The target is a type II toxin-antitoxin system RelE/ParE family toxin from Hyphomicrobium sp.

Target sequence: MRIEFAAAAERELDEVVSYFEARRPGLGLAFAAEVASAVARIEQYPNARQSLSGGTRRCLLRKFEYGLVYQVRGDVATVYAVMHLRRRPTYWRSRLDTK

Starting antibody Fv, numbered sequentially along each chain: VH: QVQLQQSGAELVKPGASVKLSCKASGYDLTYSSFYWVKQRPGQGLEWIGEIDDLDDETNFNEKFKSKATLTVDKSSSTAYMQLSSLTSEDSAVYYCTRYVGYYYWGQGTLVTVSA VL: DIQMTQSPASLSVSVGETVTITCRASENIENLLAWYQQKQGKSPQLLVYAANKLKDGVPSRFSGSGSGTQYSLKINSLQSEDFGSYYCQHYFYDPLTFGGGTKLEIK

Backbone model:
Amino acid sequence: MRIEFAAAAERELDEVVSYFEARRPGLGLAFAAEVASAVARIEQYPNARQSLSGGTRRCLLRKFEYGLVYQVRGDVATVYAVMHLRRRPTYWRSRLDTK
Amino acid sequence: QVQLQQSGAELVKPGASVKLSCKASGYDLTYSSFYWVKQRPGQGLEWIGEIDDLDDETNFNEKFKSKATLTVDKSSSTAYMQLSSLTSEDSAVYYCTRYVGYYYWGQGTLVTVSA
Amino acid sequence: DIQMTQSPASLSVSVGETVTITCRASENIENLLAWYQQKQGKSPQLLVYAANKLKDGVPSRFSGSGSGTQYSLKINSLQSEDFGSYYCQHYFYDPLTFGGGTKLEIK
């Protein structure tokens, strides 16, 4: 299973890492480590996570109020959002319509 | 708690433009969207569009796509909506909203378009 | 676009009665539905979110229910302060549309 990030999800990752690092040195690194841990769980068990609409799933981070929204197609899992869980649940859906 | 403070009432002439503001405070969620809603007197609620303050991405109701321009200033947590080529049909109260777990609403800004 | 059909458009009732307002979505909105109350001259006030979750501070005589395409707001034992307009709104995907509204009047 290969893991890819859509451009919008890469921007979200960069912004959230920067946000946490600005609040406290090292916190952005901790967030990035939690994202890497979530990616590893998706890679190992891509279909075990809670299903969402549109053929997507969400993998929650353990230490942060975030989740990775992703879709599996063949042997590739694409992350479409690095989502704060208090955002509107479907704000990322338009990203599925663009490739 | 999130609070949304909107700019004051506007009295403008047909054909002019107006720029409305909405300042968010109370909870710092720096990349949530701002939403805008129109309500004409005695009428229902119409969604205008949204702007994501992470990347300035906008989505519009097709009806308003040529009427409204949305911007955001991340440093002040302030969203703006410019309405162009005003007509009497644009006379309404305009609300801003922001989603943080659920929708928070501003107090509304009355725009009156009068010759 | 998701169309929201709200009924009834108006309702004339007495204090103490129970009322139900309904919204039908043109497609499944997965419980991403809010109910608002609006008093004349005021901004909309959130009553219910996620179809059935009551906002803190809203009286327990209000309740939301439904799933898929069919949703309802119920007001038990109507009080004088409950008269006004009510709107549903989906927030599933853009455009985020509102129901046409229900005007609740004193009989």

All structures and effects of edits described here are computed predictions, not measurements.

## Mutant 1: Heavy T30I

Heavy T30, in CDR-H1, only grazes target Y19. Adding T30I should make predicted binding tighter, and this mutant becomes the baseline. The isoleucine rests against target H84 and R86, while the heavy L29 backbone gains a hydrogen bond to target Y19. A larger, nonpolar side chain probably seats the loop better.

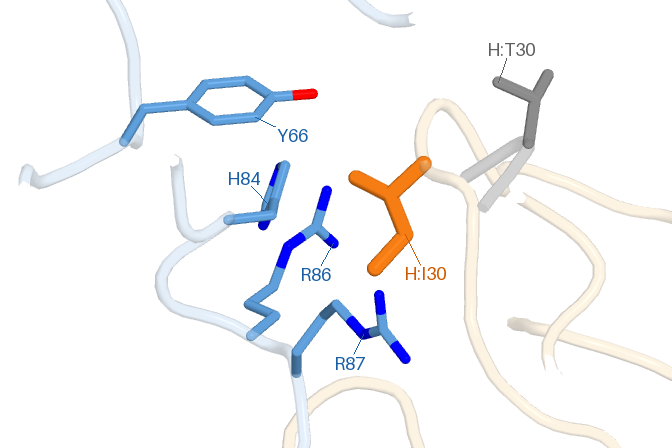
Heavy T30I near target H84 and R86, with the old side chain (gray) overlaid on the new pose, the new side chain orange and target residues blue. Here and below, any dashes link polar atoms that lie close in one sampled model; the text counts only contacts that most of the models share.

## Mutant 2: Heavy Y99F and G101D, light D94L

In CDR-H3, heavy Y99 lies along the target's R86–P89 loop, and heavy G101 bonds backbone to backbone with target R86. Light D94 forms a salt bridge with target R88. The predicted call: far worse. No reliable bound structure emerges, so the blame cannot be assigned.

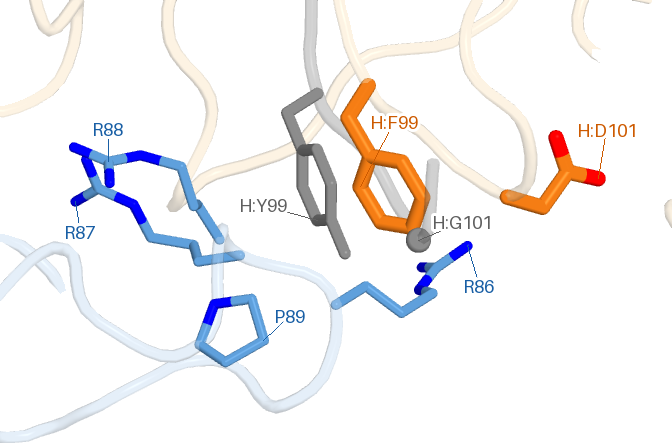
Heavy Y99F and G101D, overlaid on the earlier pose beside target R86 through P89.

## Mutant 3: Light Y91N

Light Y91, in CDR-L3, leans on target R88 and hydrogen-bonds to it through the backbone. Bearing Y91N, the binder is predicted to bind less strongly. Asparagine keeps these contacts and adds a backbone bond to target T90, so the cost may lie in losing the ring's bulk.

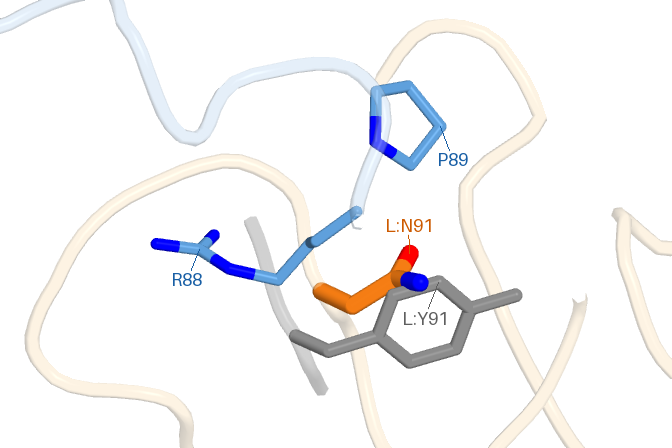
Light Y91N beside target R88 and P89.

## Mutant 4: Heavy D28G and L29Y

Heavy D28 has no stable partner, while heavy L29 touches target R23 and makes its backbone bond to target Y19. Adding these edits should weaken predicted binding. The tyrosine instead meets target V16 and Y19 and hydrogen-bonds to the target E15 backbone. Either this rearrangement or glycine's flexibility could unsettle CDR-H1.

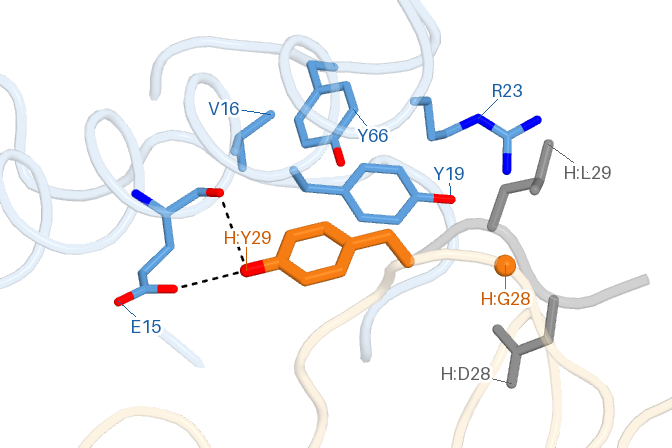
Heavy D28G and L29Y near target E15, V16, Y19 and R23.

## Mutant 5: Heavy I30M, Y35F and L54I

Heavy I30 sits against target H84 and R86, heavy Y35 hydrogen-bonds to target R88, and heavy L54 covers target E12 and E15. The computed call: far worse.

Methionine shifts to target Y19, phenylalanine lacks the bonding hydroxyl, and isoleucine makes only glancing contact. Light Y91 and F92 also lose their backbone bonds to target R88, suggesting a disturbance across the interface.

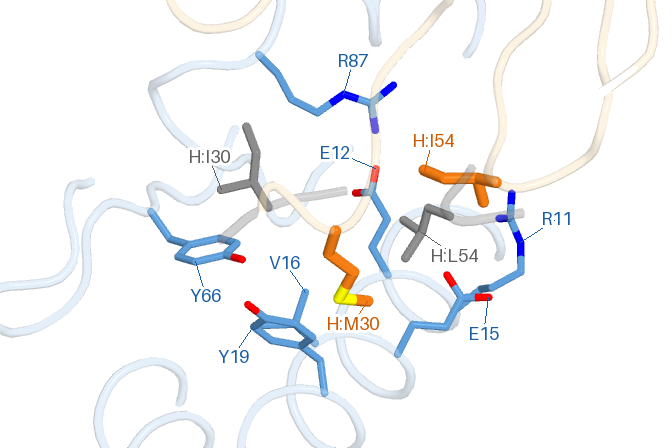
Heavy I30M and L54I near target E12, E15, Y19 and R87.

## Mutant 6: Heavy V100Q

Heavy V100, in CDR-H3, rests on target R86. Bearing V100Q, the binder is expected to bind about as strongly, so valine stays. Glutamine makes the same contact, suggesting room for a polar side chain.

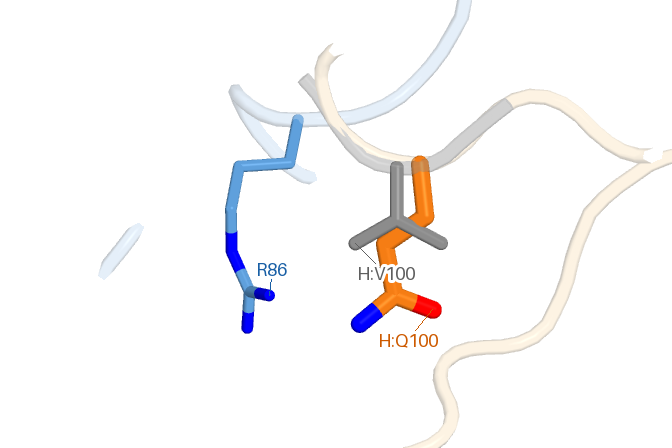
Heavy V100Q beside target R86.

## Mutant 7: Heavy D52N

Heavy D52, in CDR-H2, forms a salt bridge with target R87. Adding D52N should make predicted binding much weaker. Asparagine hardly engages that arginine, and the bridge from heavy E50 to target R88 also disappears. Since the side chain keeps nearly the same shape, the missing negative charge is the likely cause.

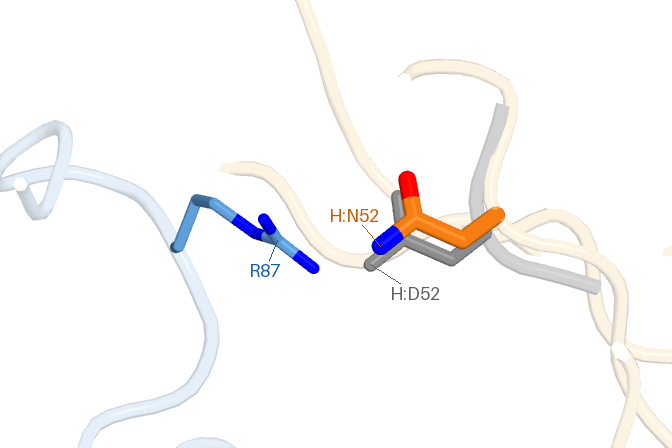
Heavy D52N beside target R87.

## Mutant 8: Heavy Y103F, light F92Y

Heavy Y103 brushes target R88. Light F92 lies against target T90 and R93, with backbone bonds to target R88 and T90. The predicted call: better, and both edits join the baseline.

Heavy F103 remains peripheral, while light Y92 keeps the backbone bonds but loses contact with target R93 in this model. The contacts do not explain the gain.

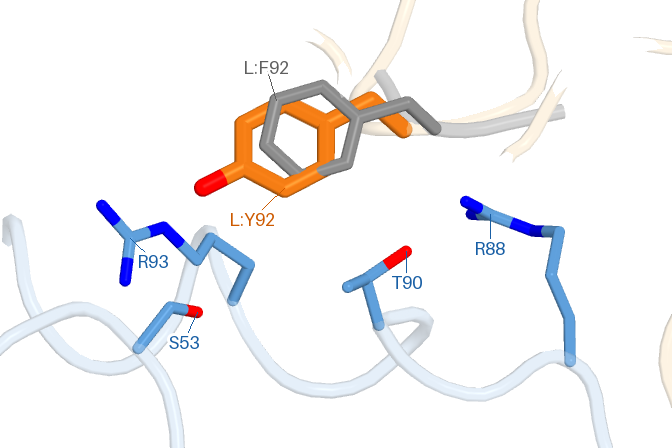
Light F92Y near target S53, R88, T90 and R93.

## Mutant 9: Heavy Y31D

In the current baseline, heavy Y31 leans on E15 in a target helix. Bearing Y31D, the binder is predicted to bind far less strongly. Aspartate contacts target R87 instead, and heavy L54 loses target E12. A short, negative side chain probably makes a poor substitute for a ring beside these glutamates.

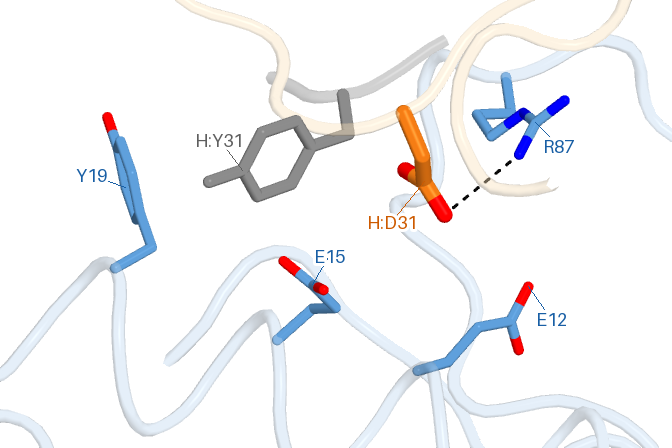
Heavy Y31D near target E12, E15, Y19 and R87.

## Mutant 10: Heavy S33E and E57K

Heavy S33 hydrogen-bonds to target R87, while heavy E57 has no lasting contact. Adding both edits should leave predicted binding about the same, and neither is kept. The glutamate forms a salt bridge with target R87, and the lysine finds no partner. The cost of pulling a charge out of water may offset the new bridge.

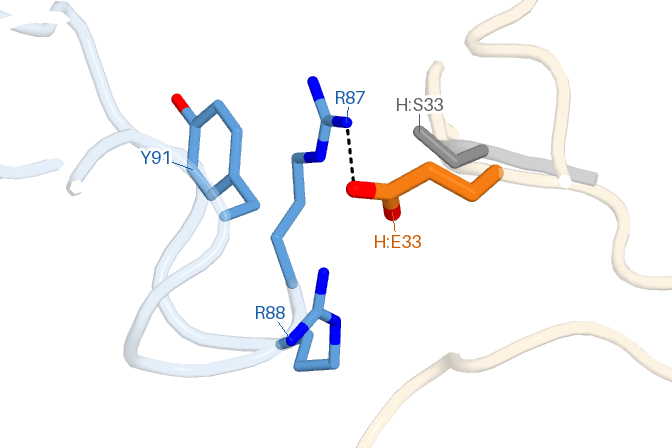
Heavy S33E near target R87, R88 and Y91.

## Mutant 11: Heavy Y31F and Y35D, light D94P

Heavy Y31 touches target E15, while target R88 takes a hydrogen bond from heavy Y35 and a salt bridge from light D94. The computed call: better, and all three edits enter the baseline.

Heavy F31 spreads across target E15, V16 and Y19. Heavy D35 has no stable contact, light P94 only skims target R88, and heavy E50 and D55 lose their salt bridges. Better helix packing, or a CDR-L3 stiffened by proline, may outweigh those losses, but no edit is isolated.

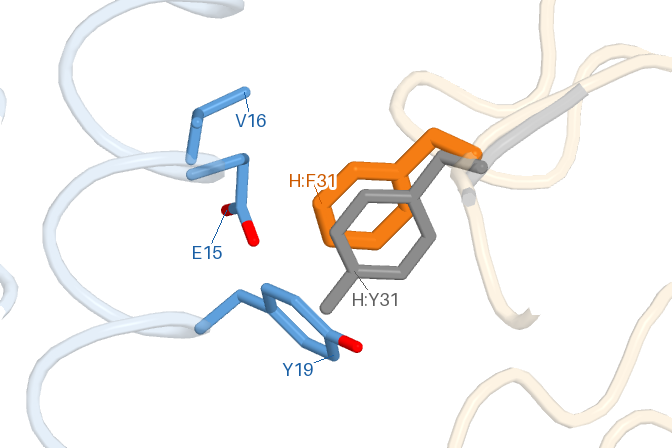
Heavy Y31F beside target E15, V16 and Y19.

## Mutant 12: Heavy G101D, light Y92F

Heavy G101 pairs with the target R86 backbone. Light Y92 bonds to target R88 and T90 and now touches target R93 too. Bearing both edits, the binder is expected to bind about as strongly, so the baseline stands.

Light F92 preserves those contacts, and the aspartate adds a salt bridge to target R86. Heavy F31, however, loses target E15 and V16, so gains and losses may cancel.

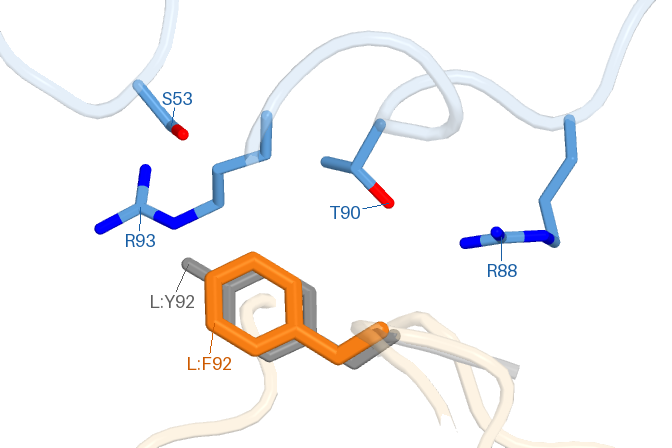
Light Y92F near target R88, T90 and R93.

## Mutant 13: Heavy E57Q, light L32F and L96H

Heavy E57 has no regular partner, light L32 in CDR-L1 covers target P89 and T90, and light L96 flanks target R88. Adding these edits should make predicted binding much weaker.

The edited positions keep the same partners, but light Y91 and Y92 lose their backbone bonds to target R88. One or both new rings may crowd that arginine out of position.

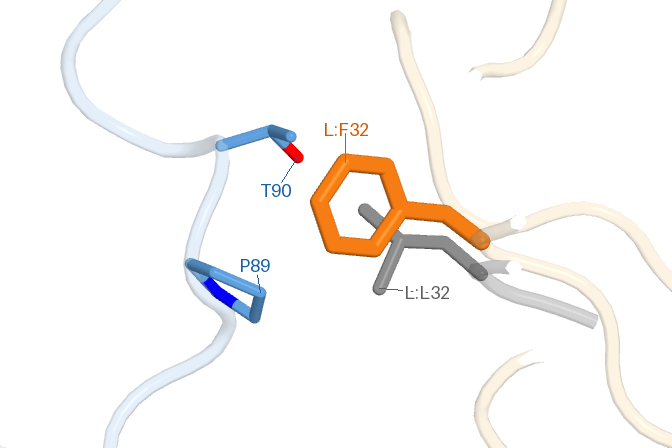
Light L32F beside target P89 and T90.

## Mutant 14: Heavy F31R, D52Y and Y99D

Heavy F31 covers the target helix, heavy D52 pairs with target R87, and heavy Y99 lines the target loop. The predicted call: far worse. The binder cannot be placed with confidence. Losing the charge at heavy 52 is a plausible contributor, given mutant 7, though the other edits may also hurt.

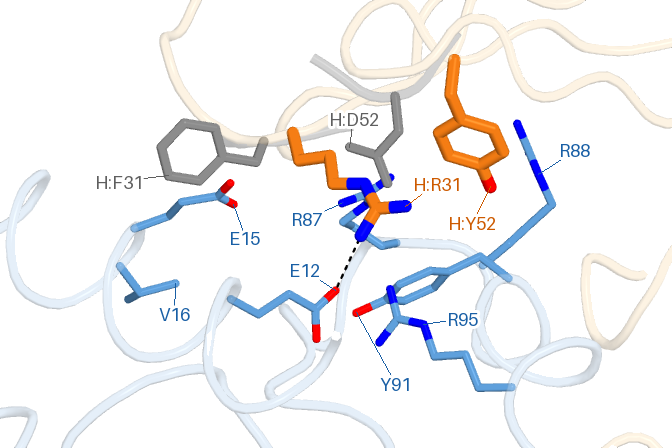
Heavy F31R and D52Y with target E12, E15, V16, R87 and R88.

## Mutant 15: Heavy D28Y

Heavy D28 now makes faint contact with target R86. Bearing D28Y, the binder is predicted to bind with roughly unchanged strength, and the edit is dropped. Tyrosine merely brushes target Y19, so this position seems too peripheral to contribute much.

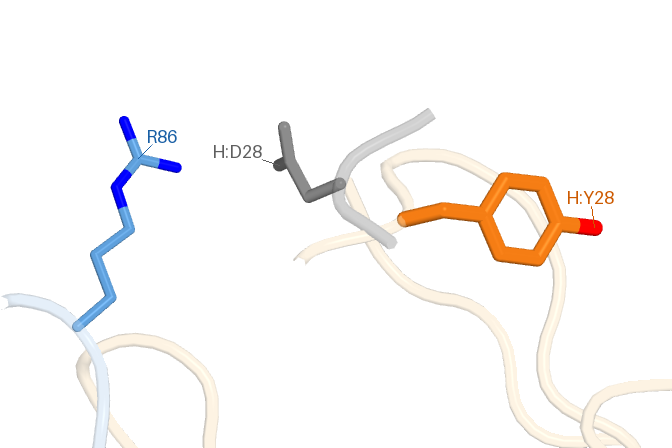
Heavy D28Y with target R86.

## Mutant 16: Heavy L54I

Heavy L54, in CDR-H2, lies over target E12 and E15. Adding L54I should make little difference to predicted binding, so leucine stays. Isoleucine covers the same residues, which suggests that this swap alone does not explain mutant 5.

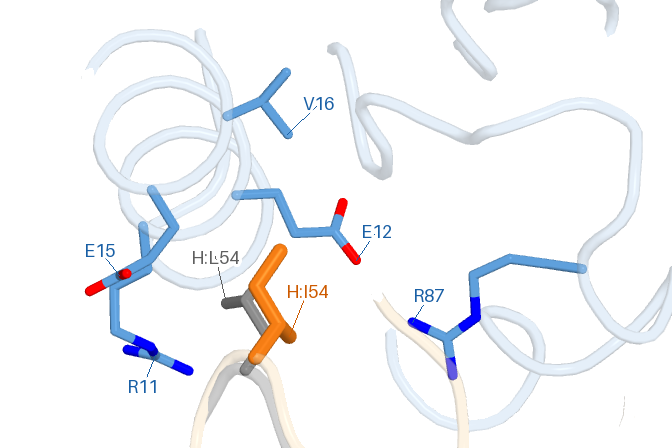
Heavy L54I near target E12 and E15.

## Mutant 17: Heavy F31L

Heavy F31 spans target E15, V16 and Y19. The computed call for F31L: worse. Leucine retains only target Y19. Being hydrophobic is apparently not enough, and the ring's broad face probably matters.

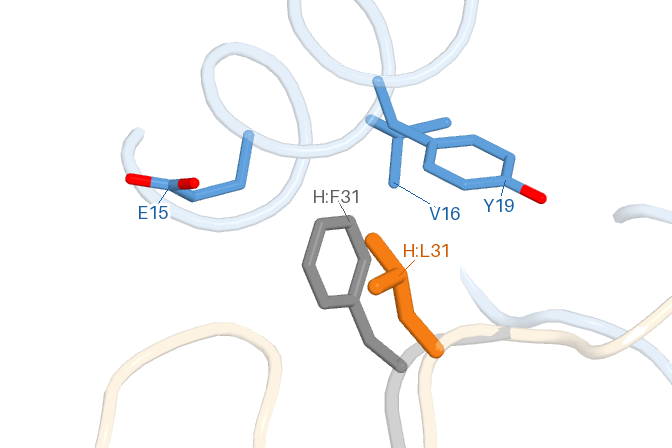
Heavy F31L beside target E15, V16 and Y19.

## Mutant 18: Heavy I30T and F31Y, light P94D

These edits restore starting residues where heavy I30 meets target H84 and R86, heavy F31 covers the helix, and light P94 grazes target R88. Bearing all three, the binder is predicted to bind far less strongly, so the baseline stands.

Salt bridges to target R88 return from light D94 and heavy E50. But heavy T30 moves to target Y19, heavy Y31 leaves the helix, and light Y92 loses its backbone bond to target R88. The bridges apparently cannot make up for the poorer fit.

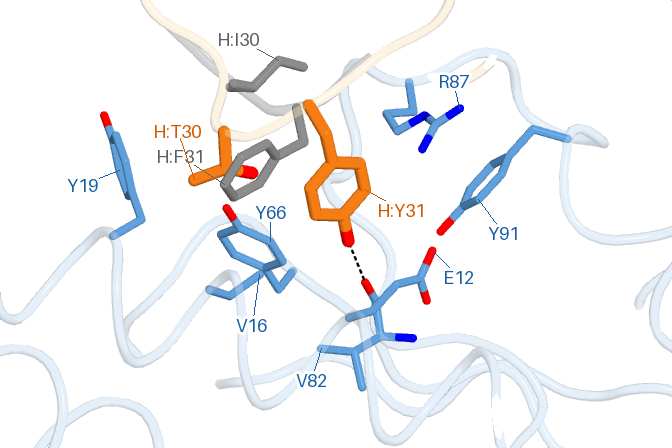
Heavy I30T and F31Y near target V16, Y19 and R87.

## What this target wants

The best design is mutant 11, carrying heavy T30I, Y31F, Y35D and Y103F with light F92Y and D94P. It is predicted to bind far better than the start, with a confidently modelled interface.

Final sequence: VH: QVQLQQSGAELVKPGASVKLSCKASGYDLIFSSFDWVKQRPGQGLEWIGEIDDLDDETNFNEKFKSKATLTVDKSSSTAYMQLSSLTSEDSAVYYCTRYVGYFYWGQGTLVTVSA VL: DIQMTQSPASLSVSVGETVTITCRASENIENLLAWYQQKQGKSPQLLVYAANKLKDGVPSRFSGSGSGTQYSLKINSLQSEDFGSYYCQHYYYPPLTFGGGTKLEIK

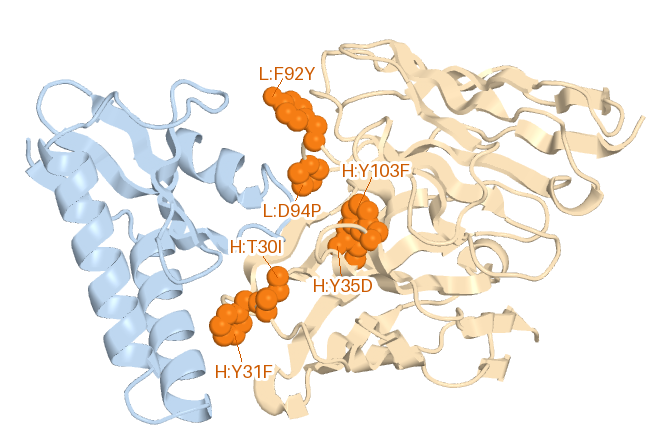
The final complex, with the target pale blue, the binder pale orange and side chains that differ from the start as orange spheres.

The predictions favor a binder that covers the target's E12–Y19 helix with nonpolar side chains while holding its arginine-rich R86–T90 loop. On the helix, that means phenylalanine at heavy 31 and leucine or isoleucine at heavy 54, with framework heavy K74 pairing with target E15.

At the loop, they favor isoleucine at heavy 30 against target H84 and R86, and a negative charge at heavy 52 facing target R87. Heavy Y99 lines the loop and heavy 101 pairs with its backbone. Aromatic residues at light 91 and 92 hold target R88 through their backbones, with leucines at light 32 and 96 packing against the loop nearby.

The predictions argue against neutralizing heavy D52, shrinking the aromatic side chains at heavy 31 or light 91, and combinations that break the light chain's backbone bonds to target R88. Extra salt bridges bring no dependable predicted gain, so preserving the packing and the bridge from heavy D52 comes first.